# Nanobody variants against a PqqD family protein from Microbispora

The nanobody covered a patch of this Microbispora PqqD family protein made up of an exposed β-strand, parts of neighbouring helices and the adjoining loops. Aromatic and aliphatic side chains lay there alongside charged ones. All structures and outcomes here were computed, and none was measured in a laboratory.

Target sequence: MVAIQLNKGIVLQEVDGQAILVGTGRKAAYWRINGTALLMLKRLLDGDTATEVVESIAQTHDIDRLRVKADIDQLVAALVEARLIRADSSD

Starting nanobody: QLQLVESGGGLVQAGGSMRLSCAASGSIIGYWVGWHRQAPGKQRELVAAISSFLETYDDSVKGRFTISRDNTKNTVYLQMNSLKVEDTAVYYCARWRTIDGPKAYWGQGTQVTVSS

This is the structural model for those sequences.
Amino acid sequence: MVAIQLNKGIVLQEVDGQAILVGTGRKAAYWRINGTALLMLKRLLDGDTATEVVESIAQTHDIDRLRVKADIDQLVAALVEARLIRADSSD
Amino acid sequence: QLQLVESGGGLVQAGGSMRLSCAASGSIIGYWVGWHRQAPGKQRELVAAISSFLETYDDSVKGRFTISRDNTKNTVYLQMNSLKVEDTAVYYCARWRTIDGPKAYWGQGTQVTVSS
Repeated sequence: MVAIQLNKGIVLQEVDGQAILVGTGRKAAYWRINGTALLMLKRLLDGDTATEVVESIAQTHDIDRLRVKADIDQLVAALVEARLIRADSSD
Repeated sequence: QLQLVESGGGLVQAGGSMRLSCAASGSIIGYWVGWHRQAPGKQRELVAAISSFLETYDDSVKGRFTISRDNTKNTVYLQMNSLKVEDTAVYYCARWRTIDGPKAYWGQGTQVTVSS
């Protein structure tokens, strides 16, 4: 089940250890995603569900699952709002 | 009522660096906070903005400016490096909800002047 994908014309690049999203719009803008969000985004783009990403991050980093889920939900919402991704609610 | 106070502006030589600060009287969590600038005779334009997960930059400042935030101080910073005369403007801090949405709160502005 595909959870998210980049919108057309959006490319994710890694430059100098930082992830950028490059796209077109009314203002041709350069977008940077912070390092804590990059891991979550890569997993979701690879087709992992939000539930799978929550489980993995919570176990690997010994973090409460509810906290990780809230962060992922907020990340997805921010990316959709910025028109960088399209997301289907599958969780 | 939310207050936004800019500081750090002034006069700087081309090629130099400067850091602007924007202190908010309330929380910045859940909002976009960022900098717009207005040069003489031009419209106010977005320079850089930051949310919890994303930063965006105008192409003209890419690689030279870095925006950051300190949630415990409700403060946003703009580090400006490799300054050019074309960066001369009044820089305004704003806080708003959605990237394409209306800017509800503005600071009074801080002048940045880059001399050759």

In the starting model, the binder's CDR2 loop paired with the target's strand through backbone hydrogen bonds to Y30, R32 and N34. CDR1 touched target W31, and CDR3 reached the end of a helix around target E81 and R83. Each step was compared with the running best, initially the starting nanobody.

## 1. I99→K

With I99→K in CDR3, computed binding went down. Isoleucine had rested against target W31 and E81, its backbone hydrogen-bonding to E81. The variant could not be placed reliably on the target. Although lysine can pair with glutamate, the loss of a branched, nonpolar side chain probably mattered more.

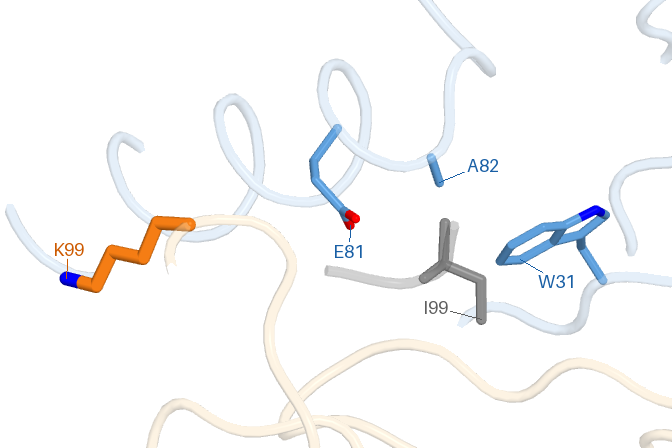
I99→K, overlaid on the earlier pose near target W31, E81 and A82, with the old side chain gray, the new one orange and target residues blue. The close-ups each come from a single predicted structure, whose polar contacts are dashed; the discussion ignores those that don't recur across predictions.

## 2. E55→Y

The CDR2 replacement E55→Y had a negative predicted effect. Glutamate had paired its backbone with target R32, lain along that side chain and formed a salt bridge to it. Tyrosine cannot supply the negative charge, which may explain why no dependable binding mode emerged.

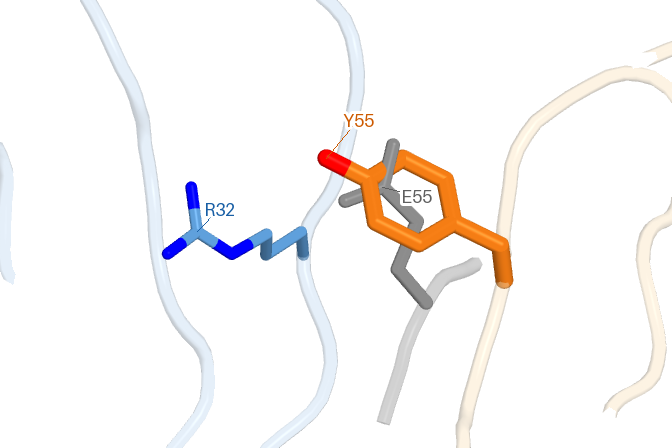
E55→Y beside target R32.

## 3. T56→S

T56→S, also in CDR2, weakened the modelled interaction. Threonine had hydrogen-bonded to the backbone of target Y30 and leaned on W31. The variant's placement was uncertain, but serine keeps the hydroxyl and lacks only the methyl group, suggesting that nonpolar contact counted here.

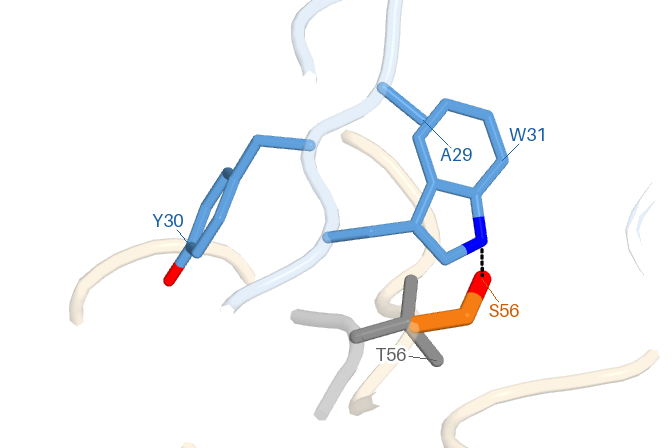
T56→S with target A29, Y30 and W31.

## 4. S52→T/T98→L

The S52→T/T98→L variant was predicted to bind more weakly. In CDR2, the backbone of S52 had hydrogen-bonded to target N34, while T98 in CDR3 had touched target E81. Both replacements added bulk, but without a trustworthy pose or separate tests, neither could be singled out.

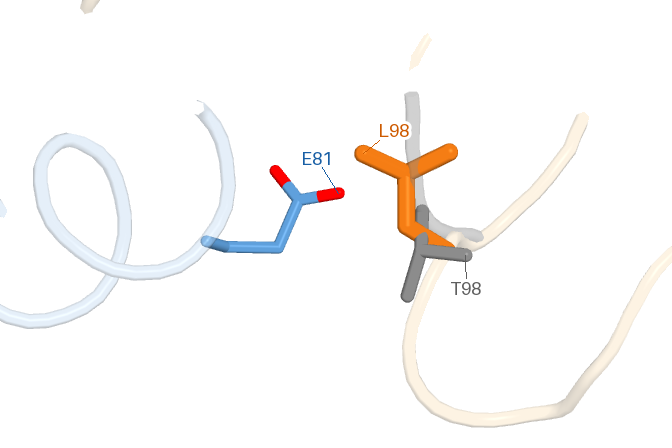
T98→L near target E81, with the variant overlaid on the earlier pose.

## 5. W32→F

Computed binding fell with W32→F in CDR1. The binder's tryptophan had sat against target W31, and the variant had no well-defined position. Phenylalanine is still aromatic, but its smaller ring may have covered the target's indole less well.

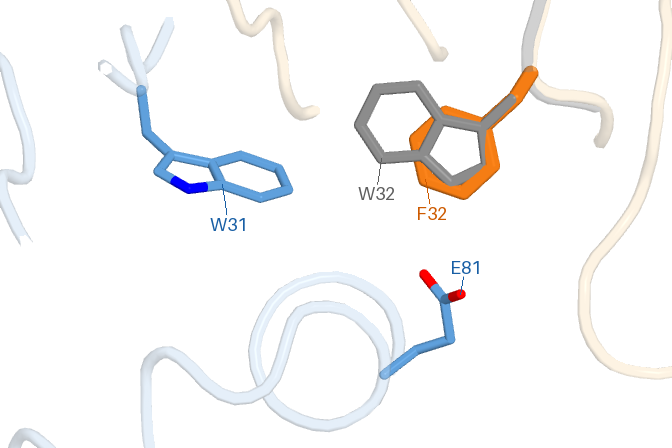
W32→F, superposed on the earlier pose, with target W31 and E81.

## 6. T98→S/I99→S

The predicted effect of T98→S/I99→S was negative. Both CDR3 residues had contacted target E81, and I99 had also reached target W31. Serines offer less packing surface, a plausible cause, although the new contacts were uncertain and the two effects could not be separated.

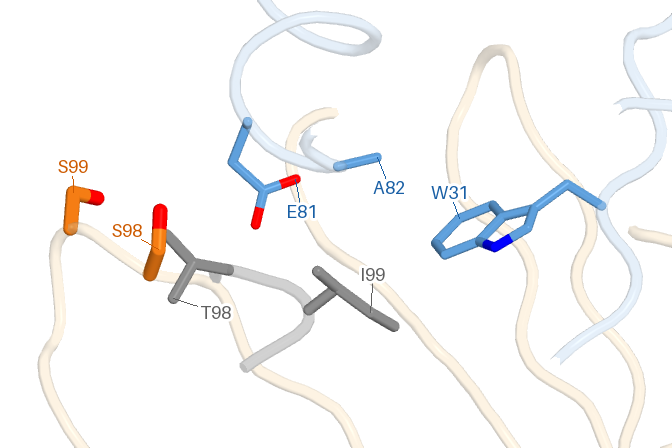
T98→S/I99→S, placed on the earlier pose, near target W31, E81 and A82.

## 7. F53→I

F53→I in CDR2 made the modelled interaction weaker. The phenyl ring had nestled among target A37, D71, Q74 and L75 on the helices, while its backbone paired with N34. The variant did not settle convincingly, perhaps because a shorter, branched side chain filled this pocket poorly.

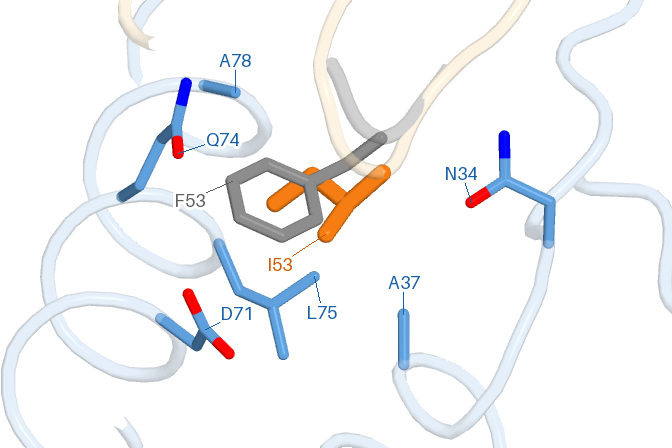
F53→I among target N34, A37, D71, Q74, L75 and A78.

## 8. F53→D

With F53→D, the nanobody was predicted to bind more weakly. No reliable complex resulted. Aspartate removed the ring from the same pocket and would have brought a negative charge close to target L75 and D71, both likely to be unfavorable neighbours.

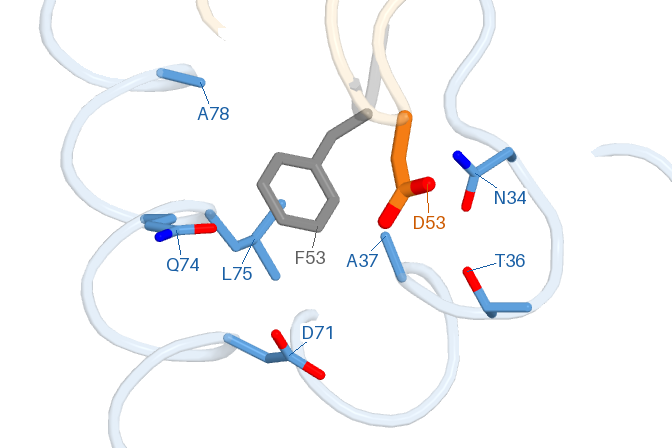
F53→D, overlaid on the earlier pose, with target residues including N34, A37, D71 and L75.

## 9. W32→R

W32→R lowered computed binding. The original contact between binder W32 and target W31 had joined two broad aromatic groups, and the arginine variant's arrangement was unresolved. Together with step 5, this suggested that neither a smaller ring nor a flexible cation matched the indole.

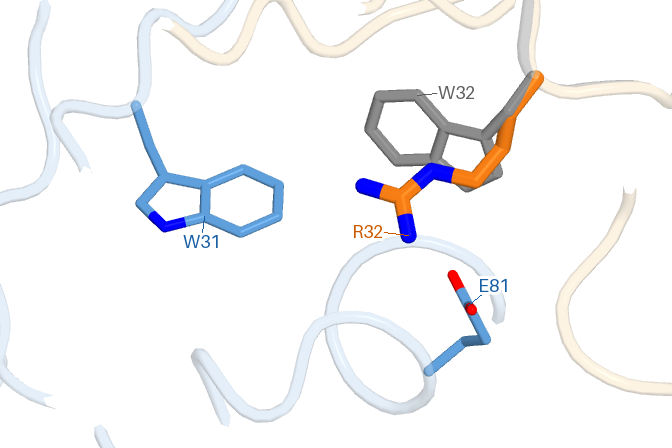
W32→R, superposed on the earlier pose, beside target W31 and E81.

## 10. D100→R

With D100→R in CDR3, the nanobody was predicted to bind far more tightly, and this variant became the running best. Aspartate had formed a salt bridge with target R83. Arginine instead lay against R83 and hydrogen-bonded through its backbone to target E81, while binder I99 gained contact with target A82. Arginines can stack despite their like charges, and the closer fit of the loop apparently outweighed the lost ion pair.

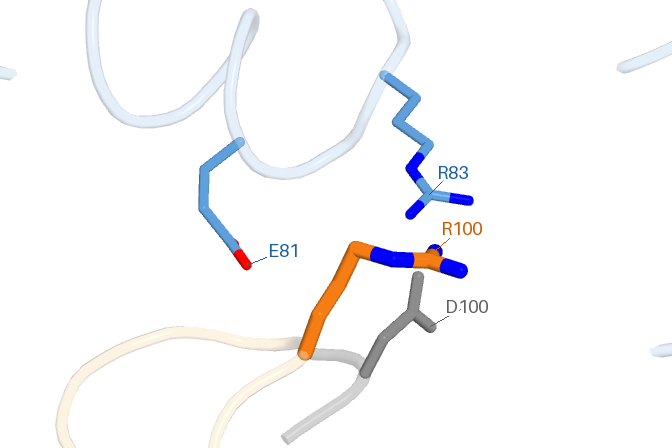
D100→R with target E81 and R83.

## 11. F53→Y

F53→Y had a negative predicted effect. Tyrosine kept the backbone pairing with target N34 and the contacts with A37, Q74 and L75, adding a hydrogen bond to Q74 but losing D71. Elsewhere, binder L54 gained contact with target A78, and binder Y57 lost contact with target R32. Accommodating the hydroxyl may have shifted CDR2 unfavorably.

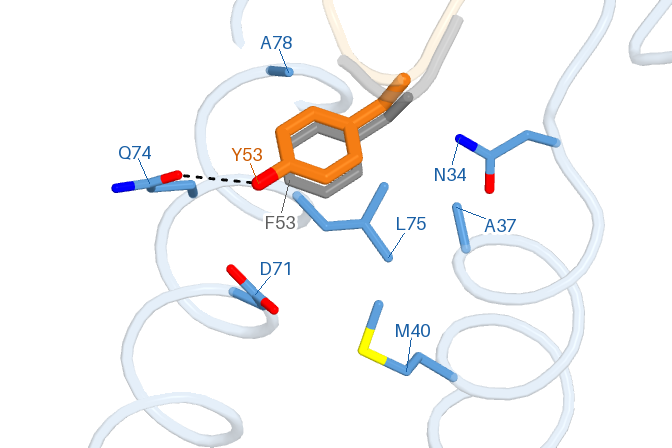
F53→Y amid target residues including N34, A37, D71, Q74 and L75.

## 12. D58→S

Computed binding was essentially unchanged by D58→S, and the replacement was not kept. Neither residue at this CDR2 position made a lasting contact with the target, consistent with the neutral result.

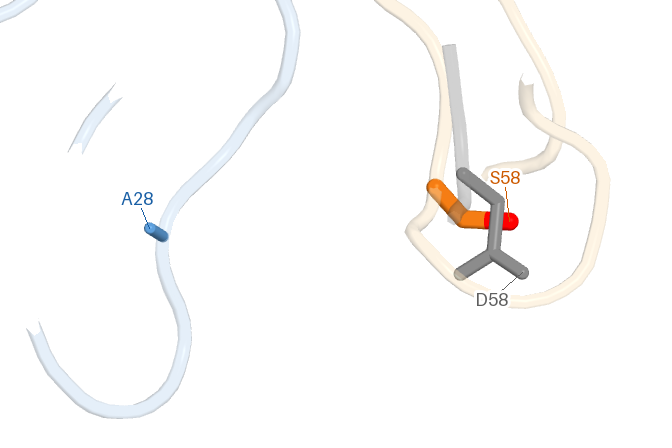
D58→S with target A28.

## 13. L54→E

The modelled interaction became much weaker with L54→E in CDR2. Leucine had occupied a hydrophobic patch formed by target W31, I33 and L79, between strand and helix. Burying a carboxylate there would cost its hydration, a likely reason the variant found no credible pose.

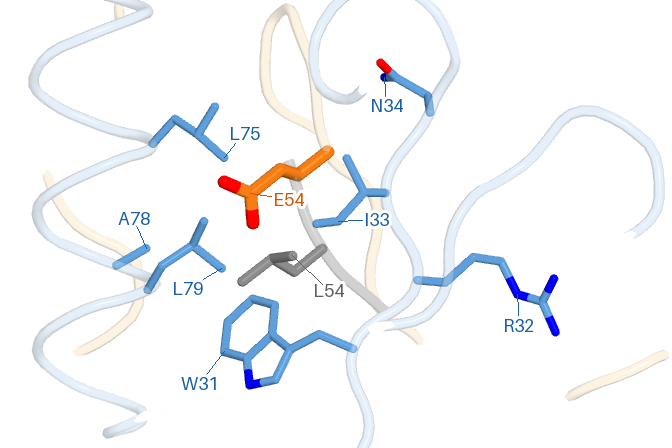
L54→E near target residues including W31, I33, A78 and L79.

## 14. T56→V

T56→V raised computed binding and joined R100 in the running best. Valine kept the contact with target W31 but gave up the hydrogen bond to the backbone of target Y30. It has nearly threonine's shape, with a methyl in place of the hydroxyl. Read alongside the serine result, this implied that nonpolar surface was worth more here than that bond.

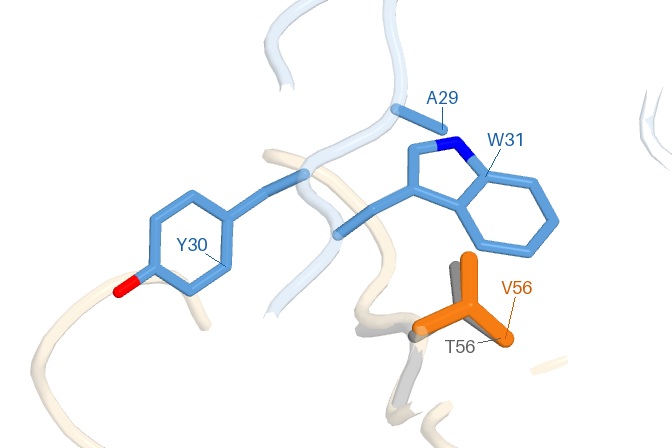
T56→V beside target A29, Y30 and W31.

## 15. T98→H/I99→K

The predicted effect of T98→H/I99→K was strongly negative. Binder T98 had touched target E81, and I99 had contacted target W31, E81 and A82. The variant's contacts could not be assigned. Lysine alone had been unfavorable in step 1 and probably contributed, while histidine's share remained unknown.

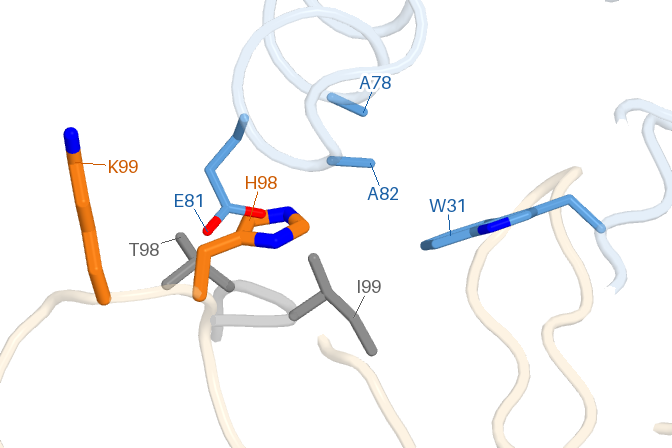
T98→H/I99→K, overlaid on the earlier pose, with target W31, A78, E81 and A82.

## 16. S51→N/V56→M

S51→N/V56→M strengthened the modelled interaction, and both CDR2 replacements entered the running best. Methionine retained valine's contact with target W31 and extended to A29. Asparagine only grazed target A78, where serine had made no consistent target contact. The longer nonpolar side chain fitted the trend at position 56, but neither replacement was tested alone.

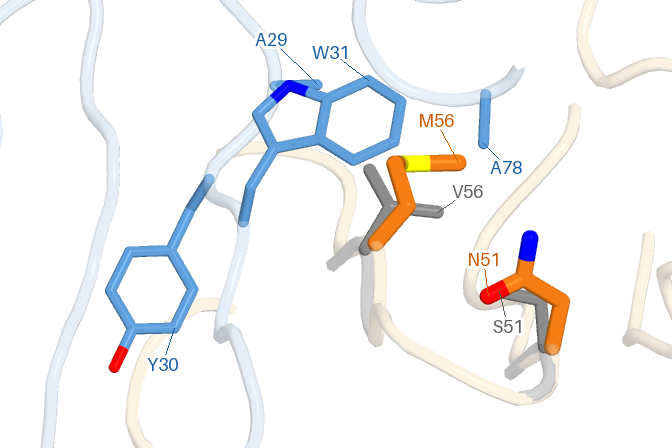
S51→N/V56→M with target A29, Y30, W31 and A78.

## 17. L54→Y/I99→K

Computed binding dropped sharply with L54→Y/I99→K. Leucine had fitted against target W31, I33 and L79, and isoleucine against target E81 and A82. The variant's orientation was unclear. Tyrosine may have crowded the hydrophobic patch, but the accompanying lysine, already unfavorable alone, prevented a separate judgement.

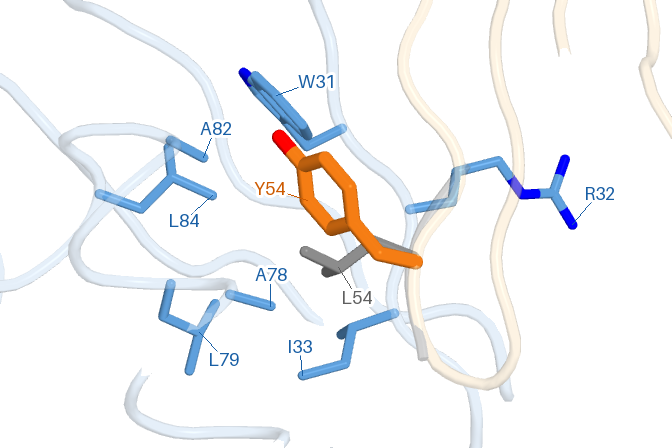
L54→Y, superposed on the earlier pose, near target residues including W31, I33, L79 and L84.

## 18. F53→V

The F53→V variant was predicted to bind much more weakly. Of the ring's target partners, valine retained only L75, and the backbone pairing with N34 disappeared. Binder S52 gained a hydrogen bond to target Q74, while binder I99 lost target A82. Valine seemed too small to hold CDR2 properly in the pocket.

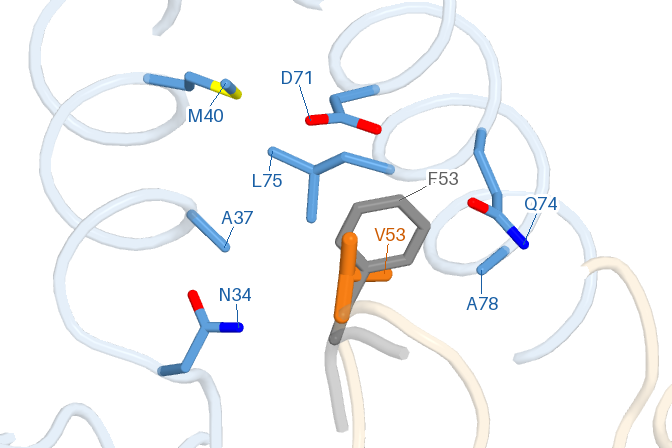
F53→V among target residues including N34, A37, D71, Q74 and L75.

## 19. I99→R

I99→R greatly weakened the modelled interaction. Arginine kept the contacts with target E81 and added a salt bridge to it, but lost A82 and approached the positive R83. Binder W32 and Y57 lost contact with target W31 and R32, respectively, and binder R100 lost its hydrogen bond to the backbone of target E81. The new ion pair apparently came at the expense of the wider fit.

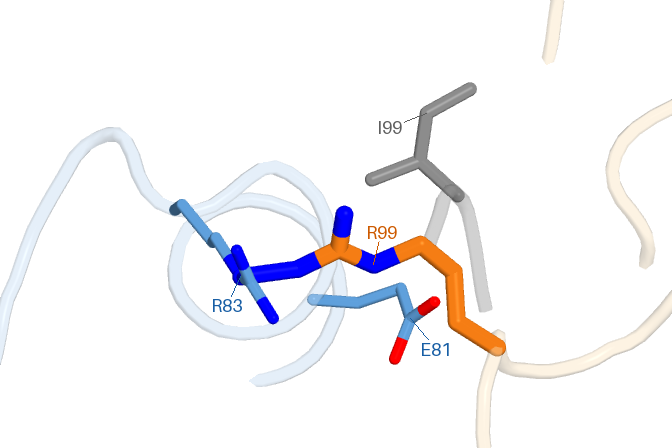
I99→R near target E81 and R83, with the old binder overlaid on the new pose.

## The best design and what the predictions favored

The best design carried S51→N/T56→M/D100→R. It was confidently placed on the target and predicted to bind far more tightly than the start.

Final nanobody: QLQLVESGGGLVQAGGSMRLSCAASGSIIGYWVGWHRQAPGKQRELVAAINSFLEMYDDSVKGRFTISRDNTKNTVYLQMNSLKVEDTAVYYCARWRTIRGPKAYWGQGTQVTVSS

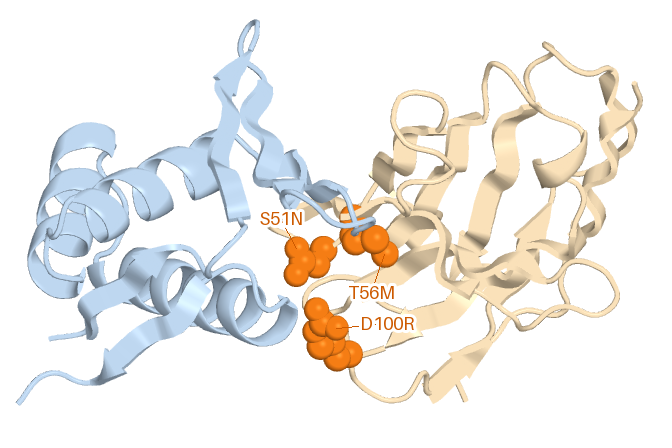
The final complex, with the target pale blue, the binder pale orange and side chains that differ from the start as orange spheres.

The predictions favored a CDR2 whose backbone paired with the target's strand through binder F53, E55 and Y57. Its preferred side chains were phenylalanine at 53 for the helical pocket, leucine at 54 for the hydrophobic patch, glutamate at 55 opposite target R32, and a nonpolar residue at 56, either valine or, alongside N51, methionine. Outside CDR2, they favored tryptophan at 32 against target W31, isoleucine at 99 against target E81 and A82, and arginine at 100 along target E81 and R83.

They disfavored shrinking the binder's side chain at 32, 53 or 56, adding a hydroxyl to F53, and putting charge at 32, 53, 54 or 99. On this surface, the models generally rewarded close packing over an extra side-chain hydrogen bond or salt bridge.